The surface this binder covers is a largely nonpolar patch of strands and loops, bordered by helices, on a bacterial BFN domain-containing protein. The binder is a helical minibinder of 63 residues. Every structure and binding outcome described here comes from computational prediction, not from measurement.

Target sequence: MREAEIKALLLDPVSHAPVVFLKDRHSTQTILIQIGEAEAISIANELQNKEFVRPLSHDLMKKIIETLNGTVEKIVINDIKEEVFYATISLRKQNGEIKELDARPSDSLALAVRMGVPIYVNEDVFAAAAFESPFSDEDEFQDFIEQKMDLDEFKKFIHRR

Starting binder: MTLEEMIEKGLKLMEELYEKYGERGARISLILIAQMAAPIFDPEEVREVLREVMKRFKEKQKQ

Predicted structure:
């Protein structure tokens, strides 16, 4: 499996669904994962360190894990079936035992950013779903990727079709 | 850059990604085109780029 990072949150201009731009750390290979709006806002808020009026569900999940003296070791995007991505969360219990939990990619990613843990993608998921960056130089790629994580603002721009 | 130039750039991108990845590539390209156009053009112009790219791509696929 290969370590990946969230480079951007985008909107699909046809479905209006949020999409995670998840790039391999050591190559130009990237996967686009469609997620829910609430989960995209959760990820964006954490990446931008936005202050919350009340805890989000992912903040509560983190608090529950920590209250039980557990940690998240990593998350893995481990499968794709019929265009649907799957993930696992590796929990370390207080006794040191590792438990693997099936989870949505969106929830797994939201926890990963909150807990500062590695995001991995299995090789067969990359083989099935990844694309190589079509940009011809690094400056063009950086200009494309450097965008605001403010999903509400971007959604207003596209939604007013 | 002009609206026509963006449409042509978008169409080439869609054709390239479609050739490599099929329908998934065409879907990916729409997302990328929107991201490229949004900083330069207003929302109505971005929608025009996407519409015209899809139209021209479909016309070329029928040849």
């Amino acid at each position: 499996m290969r370590e990946a990072e969230i480079k951007a949150l985008l909107l699909d201009p046809v479905s209006h669904a949020p999409v995670v731009f998840l790039k391999d750390r050591h190559s130009t290979q990237t996967i686009l994962i469609q997620i829910g709006e609430a989960e995209a806002i959760s990820i964006a808020n954490e990446l931008q360190n936005k202050e919350f009026v009340r805890p989000l569900s992912h903040d509560l999940m983190k608090k529950i894990i920590e209250t039980l003296n557990g940690t998240v070791e990593k998350i893995v995007i481990n499968d794709i079936k019929e265009e649907v991505f799957y993930a696992t969360i590796s929990l370390r219990k207080q006794n040191g035992e590792i438990k693997e939990l099936d989870a949505r990619p969106s929830d797994s990613l939201a926890l990963a950013v909150r807990m500062g843990v590695p995001i991995y993608v299995n090789e067969d998921v990359f083989a099935a779903a990844a694309f190589e960056s079509p940009f011809s130089d690094e400056d063009e790629f950086q200009d494309f990727i450097e965008q605001k994580m403010d999903l509400d603002e971007f959604k207003k721009f596209i939604h007013r079709r | 850059m002009t609206l026509e130039e963006m449409i042509e750039k978008g169409l080439k991108l869609m054709e390239e990604l479609y050739e490599k990845y099929g329908e998934r590539g065409a879907r990916i390209s729409l997302i990328l085109i929107a991201q490229m156009a949004a900083p330069i053009f207003d929302p109505e112009e971005v929608r025009e780029v996407l519409r015209e790219v899809m139209k021209r791509f479909k016309e070329k696929q029928k040849q």

Each design makes one substitution in the template, meaning the best binder so far, and is compared with it.

Q: Ala34, in the binder's second helix, rests against target Pro13. What does Ala34→Phe do?

A: It is predicted to boost binding, and this design becomes the template. The ring keeps Pro13 and reaches target Leu11, Met149 and Phe157, although binder Ile31 loses contact with Pro13. Phenylalanine probably fills a nonpolar space that alanine leaves open.

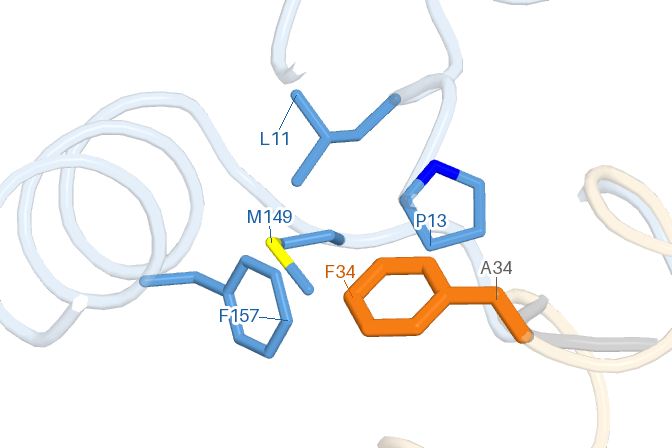
Ala34→Phe, with the old side chain in gray, the new one in orange, and target Leu11, Pro13, Met149 and Phe157 in blue. Throughout, dashed lines are the polar contacts of just the one model drawn; the discussion ignores those that don't recur across predictions.

Q: In the same helix, Leu32 lies against target Pro134 and Phe144. How does Leu32→Phe fare?

A: Predicted affinity is about the same, so leucine stays. The ring adds target Phe21 and Phe131 to those contacts, but leucine may already fill this space adequately.

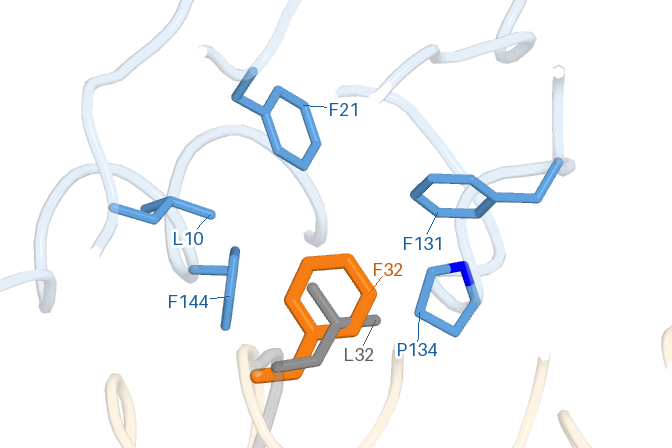
Leu32→Phe among target Phe21, Phe131, Pro134 and Phe144.

Q: Neighboring Ile31 touches target Leu10, Asp12 and Leu32. What follows from Ile31→Lys?

A: The design comes out behind in the prediction. The binder docks differently, with lysine hydrogen-bonding to the backbone of target Leu11 and touching Pro13 and Phe154. A charged side chain is probably a poor partner for the two leucines that isoleucine covers.

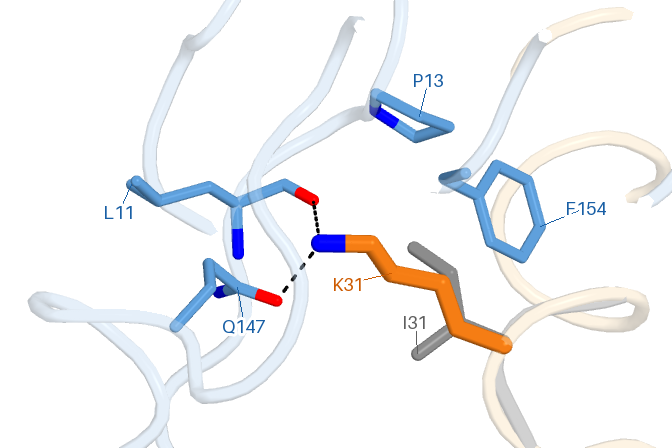
Ile31→Lys, with the old binder laid onto the new pose, near target Leu11, Pro13 and Phe154.

Q: Arg27, also in the second helix, has no consistent target contact in this template. Does Arg27→Lys matter?

A: Predicted affinity decreases. Lysine only grazes target Glu83, and the contacts do not explain the loss.

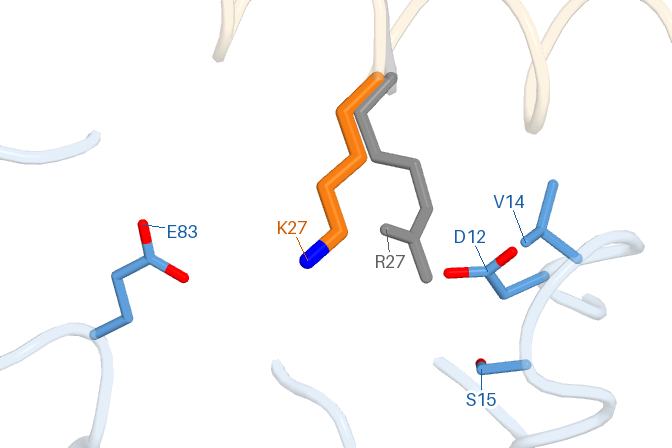
Arg27→Lys with target Asp12, Val14, Ser15 and Glu83.

Q: One turn along, Leu30 brushes target Pro13 and Val14. What is the effect of Leu30→Phe?

A: It is predicted to destabilize the complex. The ring settles against both residues, while binder Pro43 trades target Arg160 for Phe157. Fitting the extra bulk against this loop may nudge the binder into a less favorable position.

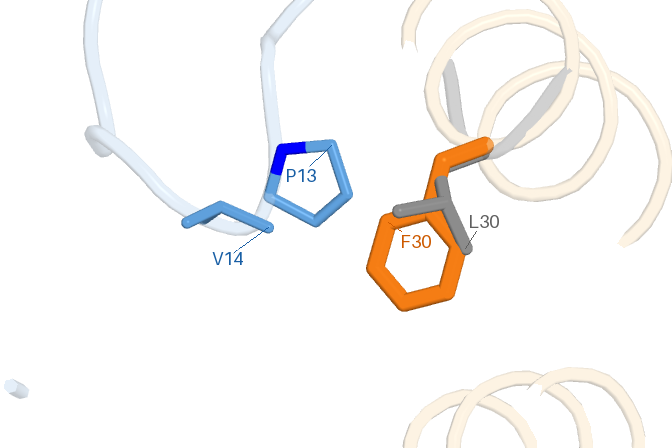
Leu30→Phe beside target Pro13 and Val14.

Q: Gln35, in the second helix, contacts target Leu10 and Phe144 and hydrogen-bonds to the backbone of Gln147. What happens with Gln35→Asn?

A: This design is expected to be a stronger binder and becomes the template, carrying Ala34→Phe + Gln35→Asn. Asparagine keeps Leu10 and bonds instead to the backbone of target Leu11, while binder Leu32 gains target Phe21. The shorter amide may seat the helix more snugly against the target strand.

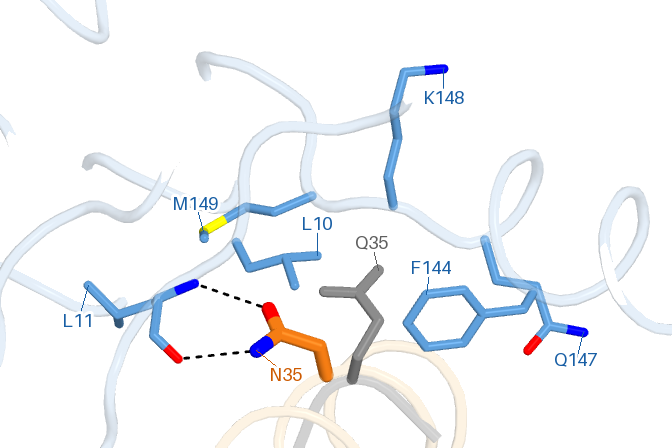
Gln35→Asn with target Leu10, Leu11, Phe144 and Gln147.

Q: Binder Phe34 now touches target Leu11, Pro13 and Phe157. How does Phe34→Tyr compare?

A: The two are level in the prediction, and phenylalanine stays. Tyrosine keeps Leu11 and Pro13 but loses Phe157, suggesting that either ring supplies the packing that matters.

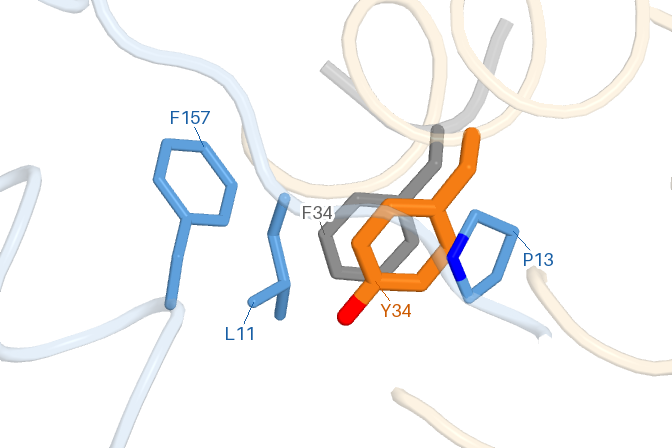
Phe34→Tyr beside target Leu11, Pro13 and Phe157.

Q: Pro43, in the third helix, makes no lasting target contact in the current template. What does Pro43→Glu bring?

A: Predicted binding hardly changes, so proline remains. Glutamate forms salt bridges with target Arg160 and Arg161. These end the target chain, where mobility and competing water may make ion pairs worth little.

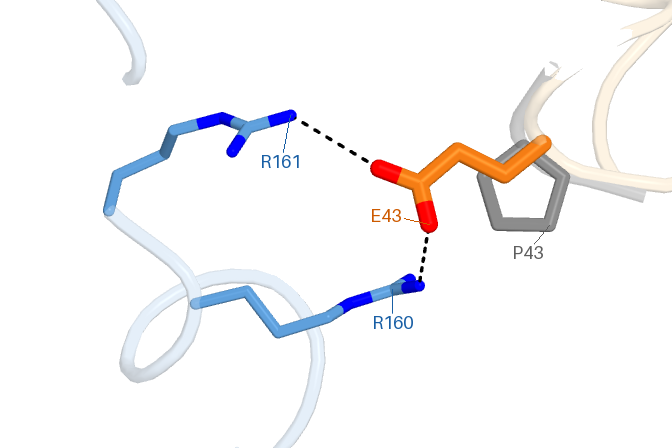
Pro43→Glu with target Arg160 and Arg161.

Q: Glu16, in the first helix, lightly touches target Pro134. What comes of Glu16→Met?

A: The design is expected to bind about as well as the template, which is kept. Methionine makes fuller contact with Pro134, but perhaps buries too little surface to count.

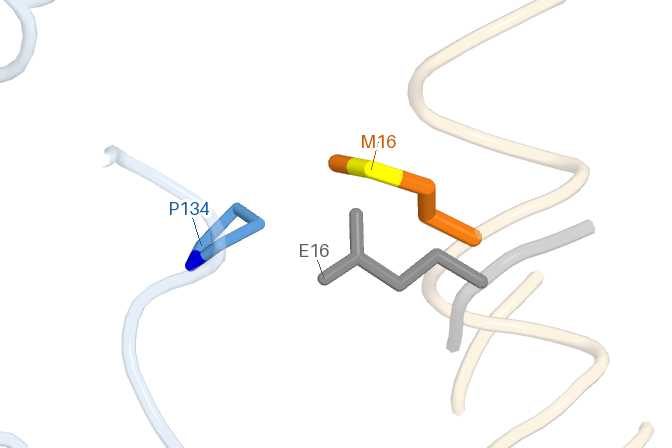
Glu16→Met beside target Pro134.

Q: In this template, binder Arg27 forms a salt bridge with target Asp12 and lies against Val14. How does Arg27→Phe turn out?

A: Predicted affinity decreases sharply. The binder cannot be placed reliably, so no new contacts can be described. Losing the salt bridge is a plausible cause, though the earlier lysine result suggests that arginine's reach or shape matters as well as its charge.

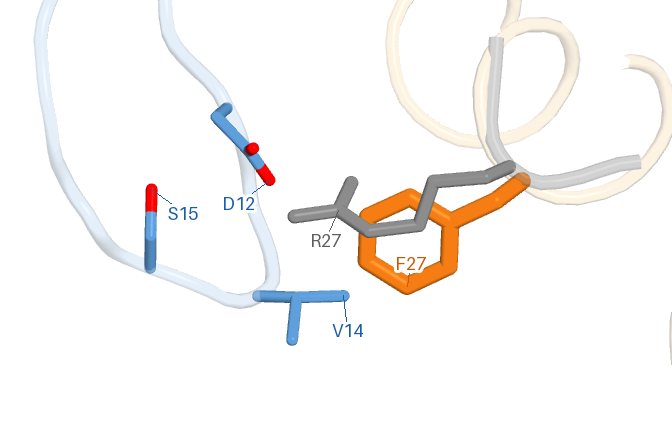
Arg27→Phe, with the variant laid onto the template's pose, near target Asp12, Val14 and Ser15.

Q: Pro39, late in the second helix, sits against target Gln147. What does Pro39→Lys change?

A: The predicted stability of the complex is much the same, and proline is retained. Lysine keeps Gln147 and hydrogen-bonds to the backbone of target Asp143, while binder Met36 gains target Phe135. The cost of ordering a flexible side chain may offset these additions.

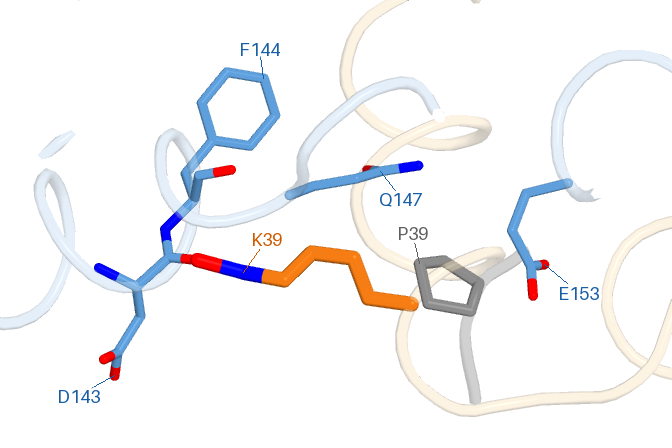
Pro39→Lys with target Asp143, Phe144 and Gln147.

Q: Early in that helix, Arg24 hydrogen-bonds to the backbones of target Ala129 and Ala130. What is expected of Arg24→Leu?

A: The substitution is predicted to diminish binding. Leucine only skims Ala129. Its side chain cannot donate hydrogen bonds, so an anchor to the target backbone is probably lost.

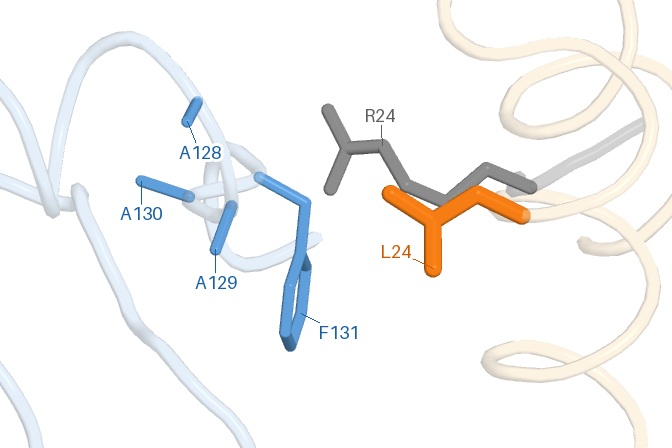
Arg24→Leu near target Ala128, Ala129, Ala130 and Phe131.

Q: Tyr21, in the first helix, leans on target Phe131 and hydrogen-bonds to the backbone of Glu132. Where does Tyr21→Ile leave the design?

A: It comes out behind in the prediction. Isoleucine scarcely reaches Phe131 and makes no such bond. Binder Leu17 moves into fuller contact with Phe131, but binder Arg24 loses its bond to target Ala130. Tyrosine's long ring and hydroxyl likely help hold this loop.

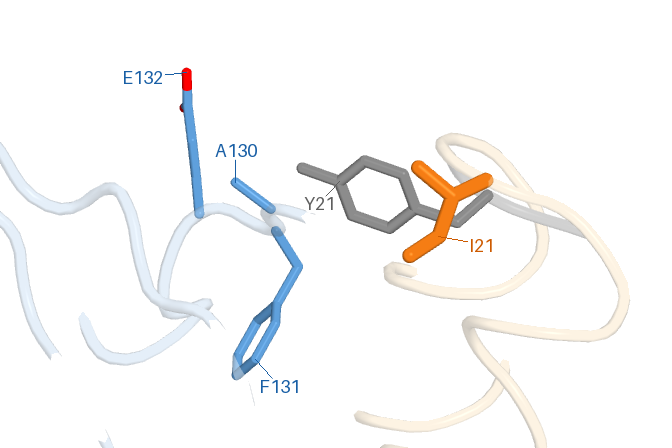
Tyr21→Ile with target Ala130, Phe131 and Glu132.

Q: Binder Ile31 still contacts target Leu10, Asp12 and Leu32. What does Ile31→Lys do with Asn35 in place?

A: The design is expected to be a much weaker binder. It again docks differently, this time with lysine against target Leu10, Pro13 and Met149. Burying a charge in the original site seems too costly, even with Asp12 nearby.

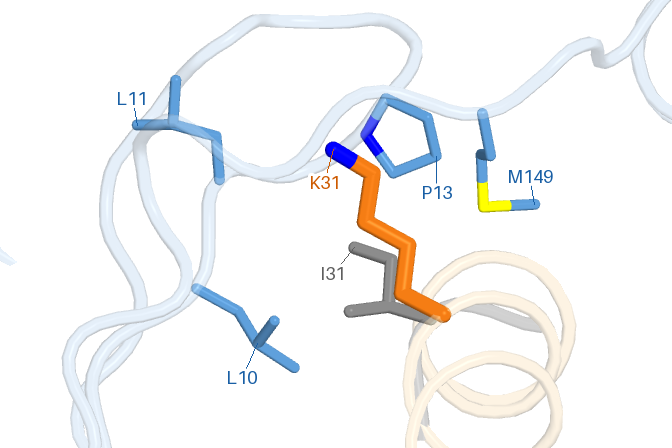
Ile31→Lys, with the old binder laid onto the new pose, near target Leu10, Pro13 and Met149.

Q: Leu17, in the first helix, just reaches target Phe131 and Glu132. How does Leu17→Trp perform?

A: It is predicted to destabilize the complex severely. Tryptophan presses on target Phe131, Ser133 and Pro134, while binder Ile31 loses target Leu32. The large ring may act as a wedge that loosens the central packing.

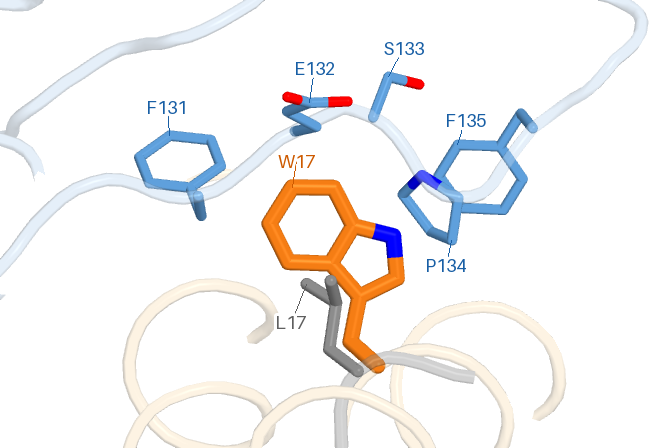
Leu17→Trp beside target Phe131, Glu132, Ser133 and Pro134.

Q: Arg47, in the third helix, makes glancing contact with target Arg160. What does the charge reversal Arg47→Glu do?

A: Predicted affinity holds steady, and the template is unchanged. Glutamate finds no regular partner, though binder Pro39 gains target Lys148. Position 47 is probably too peripheral for its charge to matter.

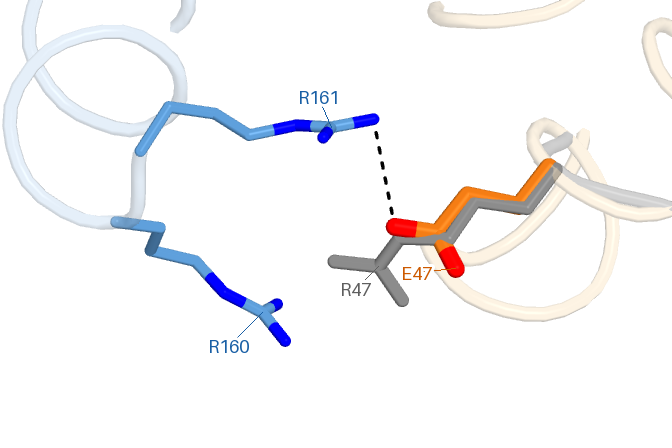
Arg47→Glu with target Arg160 and Arg161.

Q: With binder Leu17 only brushing target Phe131 and Glu132, what is the result of Leu17→Val?

A: A weaker binder is expected. Valine contacts target Pro134, and binder Met36 gains target Phe135, neither of which explains the decline. Taken with the tryptophan result, this suggests that leucine's size and shape suit the site. Valine's lower preference for helices may also contribute.

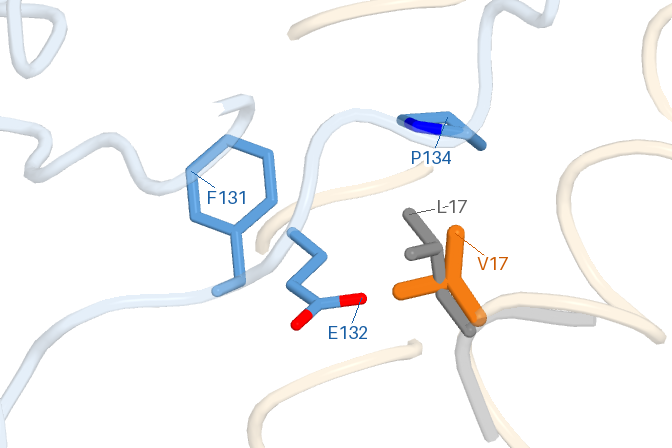
Leu17→Val near target Phe131, Glu132 and Pro134.

Q: Binder Ile31 sits against target Leu10, Asp12 and Leu32. What about Ile31→Arg?

A: This design comes out far behind in the prediction. The binder shifts, arginine lies against target Asp150, and binder Leu50 loses target Pro13. As with lysine, a long charged side chain appears incompatible with this mostly nonpolar site.

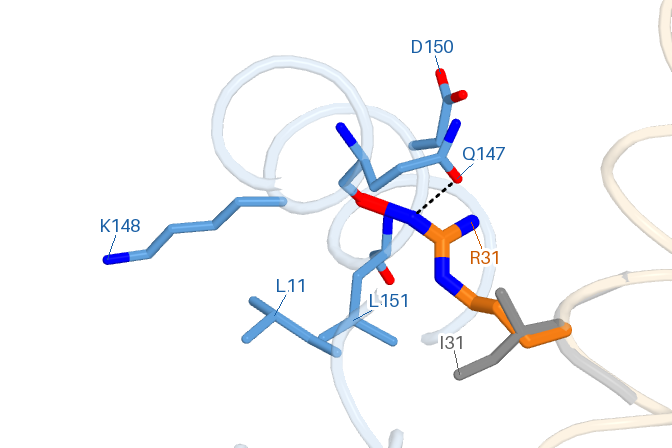
Ile31→Arg, with the old binder laid onto the new pose, near target Leu11, Gln147, Asp150 and Leu151.

The best design overall carries Ala34→Phe + Gln35→Asn. Its interface is modelled with confidence, and it comes out far ahead of the starting binder in the prediction.

Final binder: MTLEEMIEKGLKLMEELYEKYGERGARISLILIFNMAAPIFDPEEVREVLREVMKRFKEKQKQ

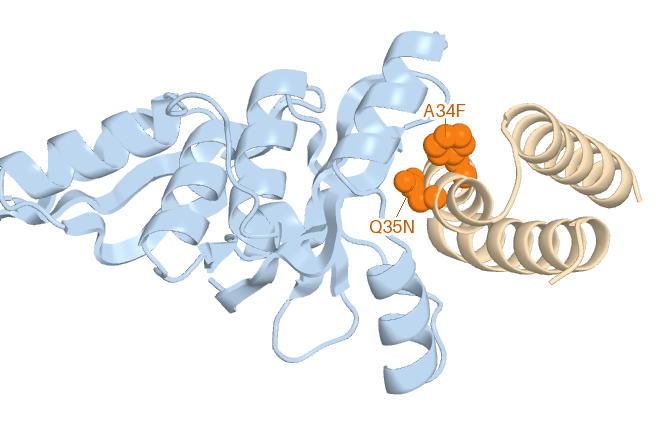
The whole final complex, with the target in pale blue, the binder in pale orange, and the side chains from Ala34→Phe + Gln35→Asn as orange spheres.

The predictions favor a binder whose second helix carries a nonpolar center. Ile31 covers target Leu10 and Leu32, and an aromatic ring at binder position 34, phenylalanine or tyrosine, meets target Leu11 and Pro13. Binder Leu13, Ile28, Leu32, Met36 and Leu50 extend the packing, although of these only Leu32 is varied here.

Around that center, the predictions favor specific polar side chains on the binder: Asn35 for the backbone of target Leu11, Arg27 for target Asp12, Arg24 for the backbones of target Ala129 and Ala130, and Tyr21 for target Phe131 and the Glu132 backbone. They disfavor a positive charge at binder position 31, replacing Tyr21, Arg24 or Arg27 with the residues tried, phenylalanine at 30, and tryptophan or valine in place of Leu17. The substitutions at binder positions 16, 39, 43 and 47 leave predicted affinity about the same, so an added contact at the edge is not in itself a reason to expect stronger binding.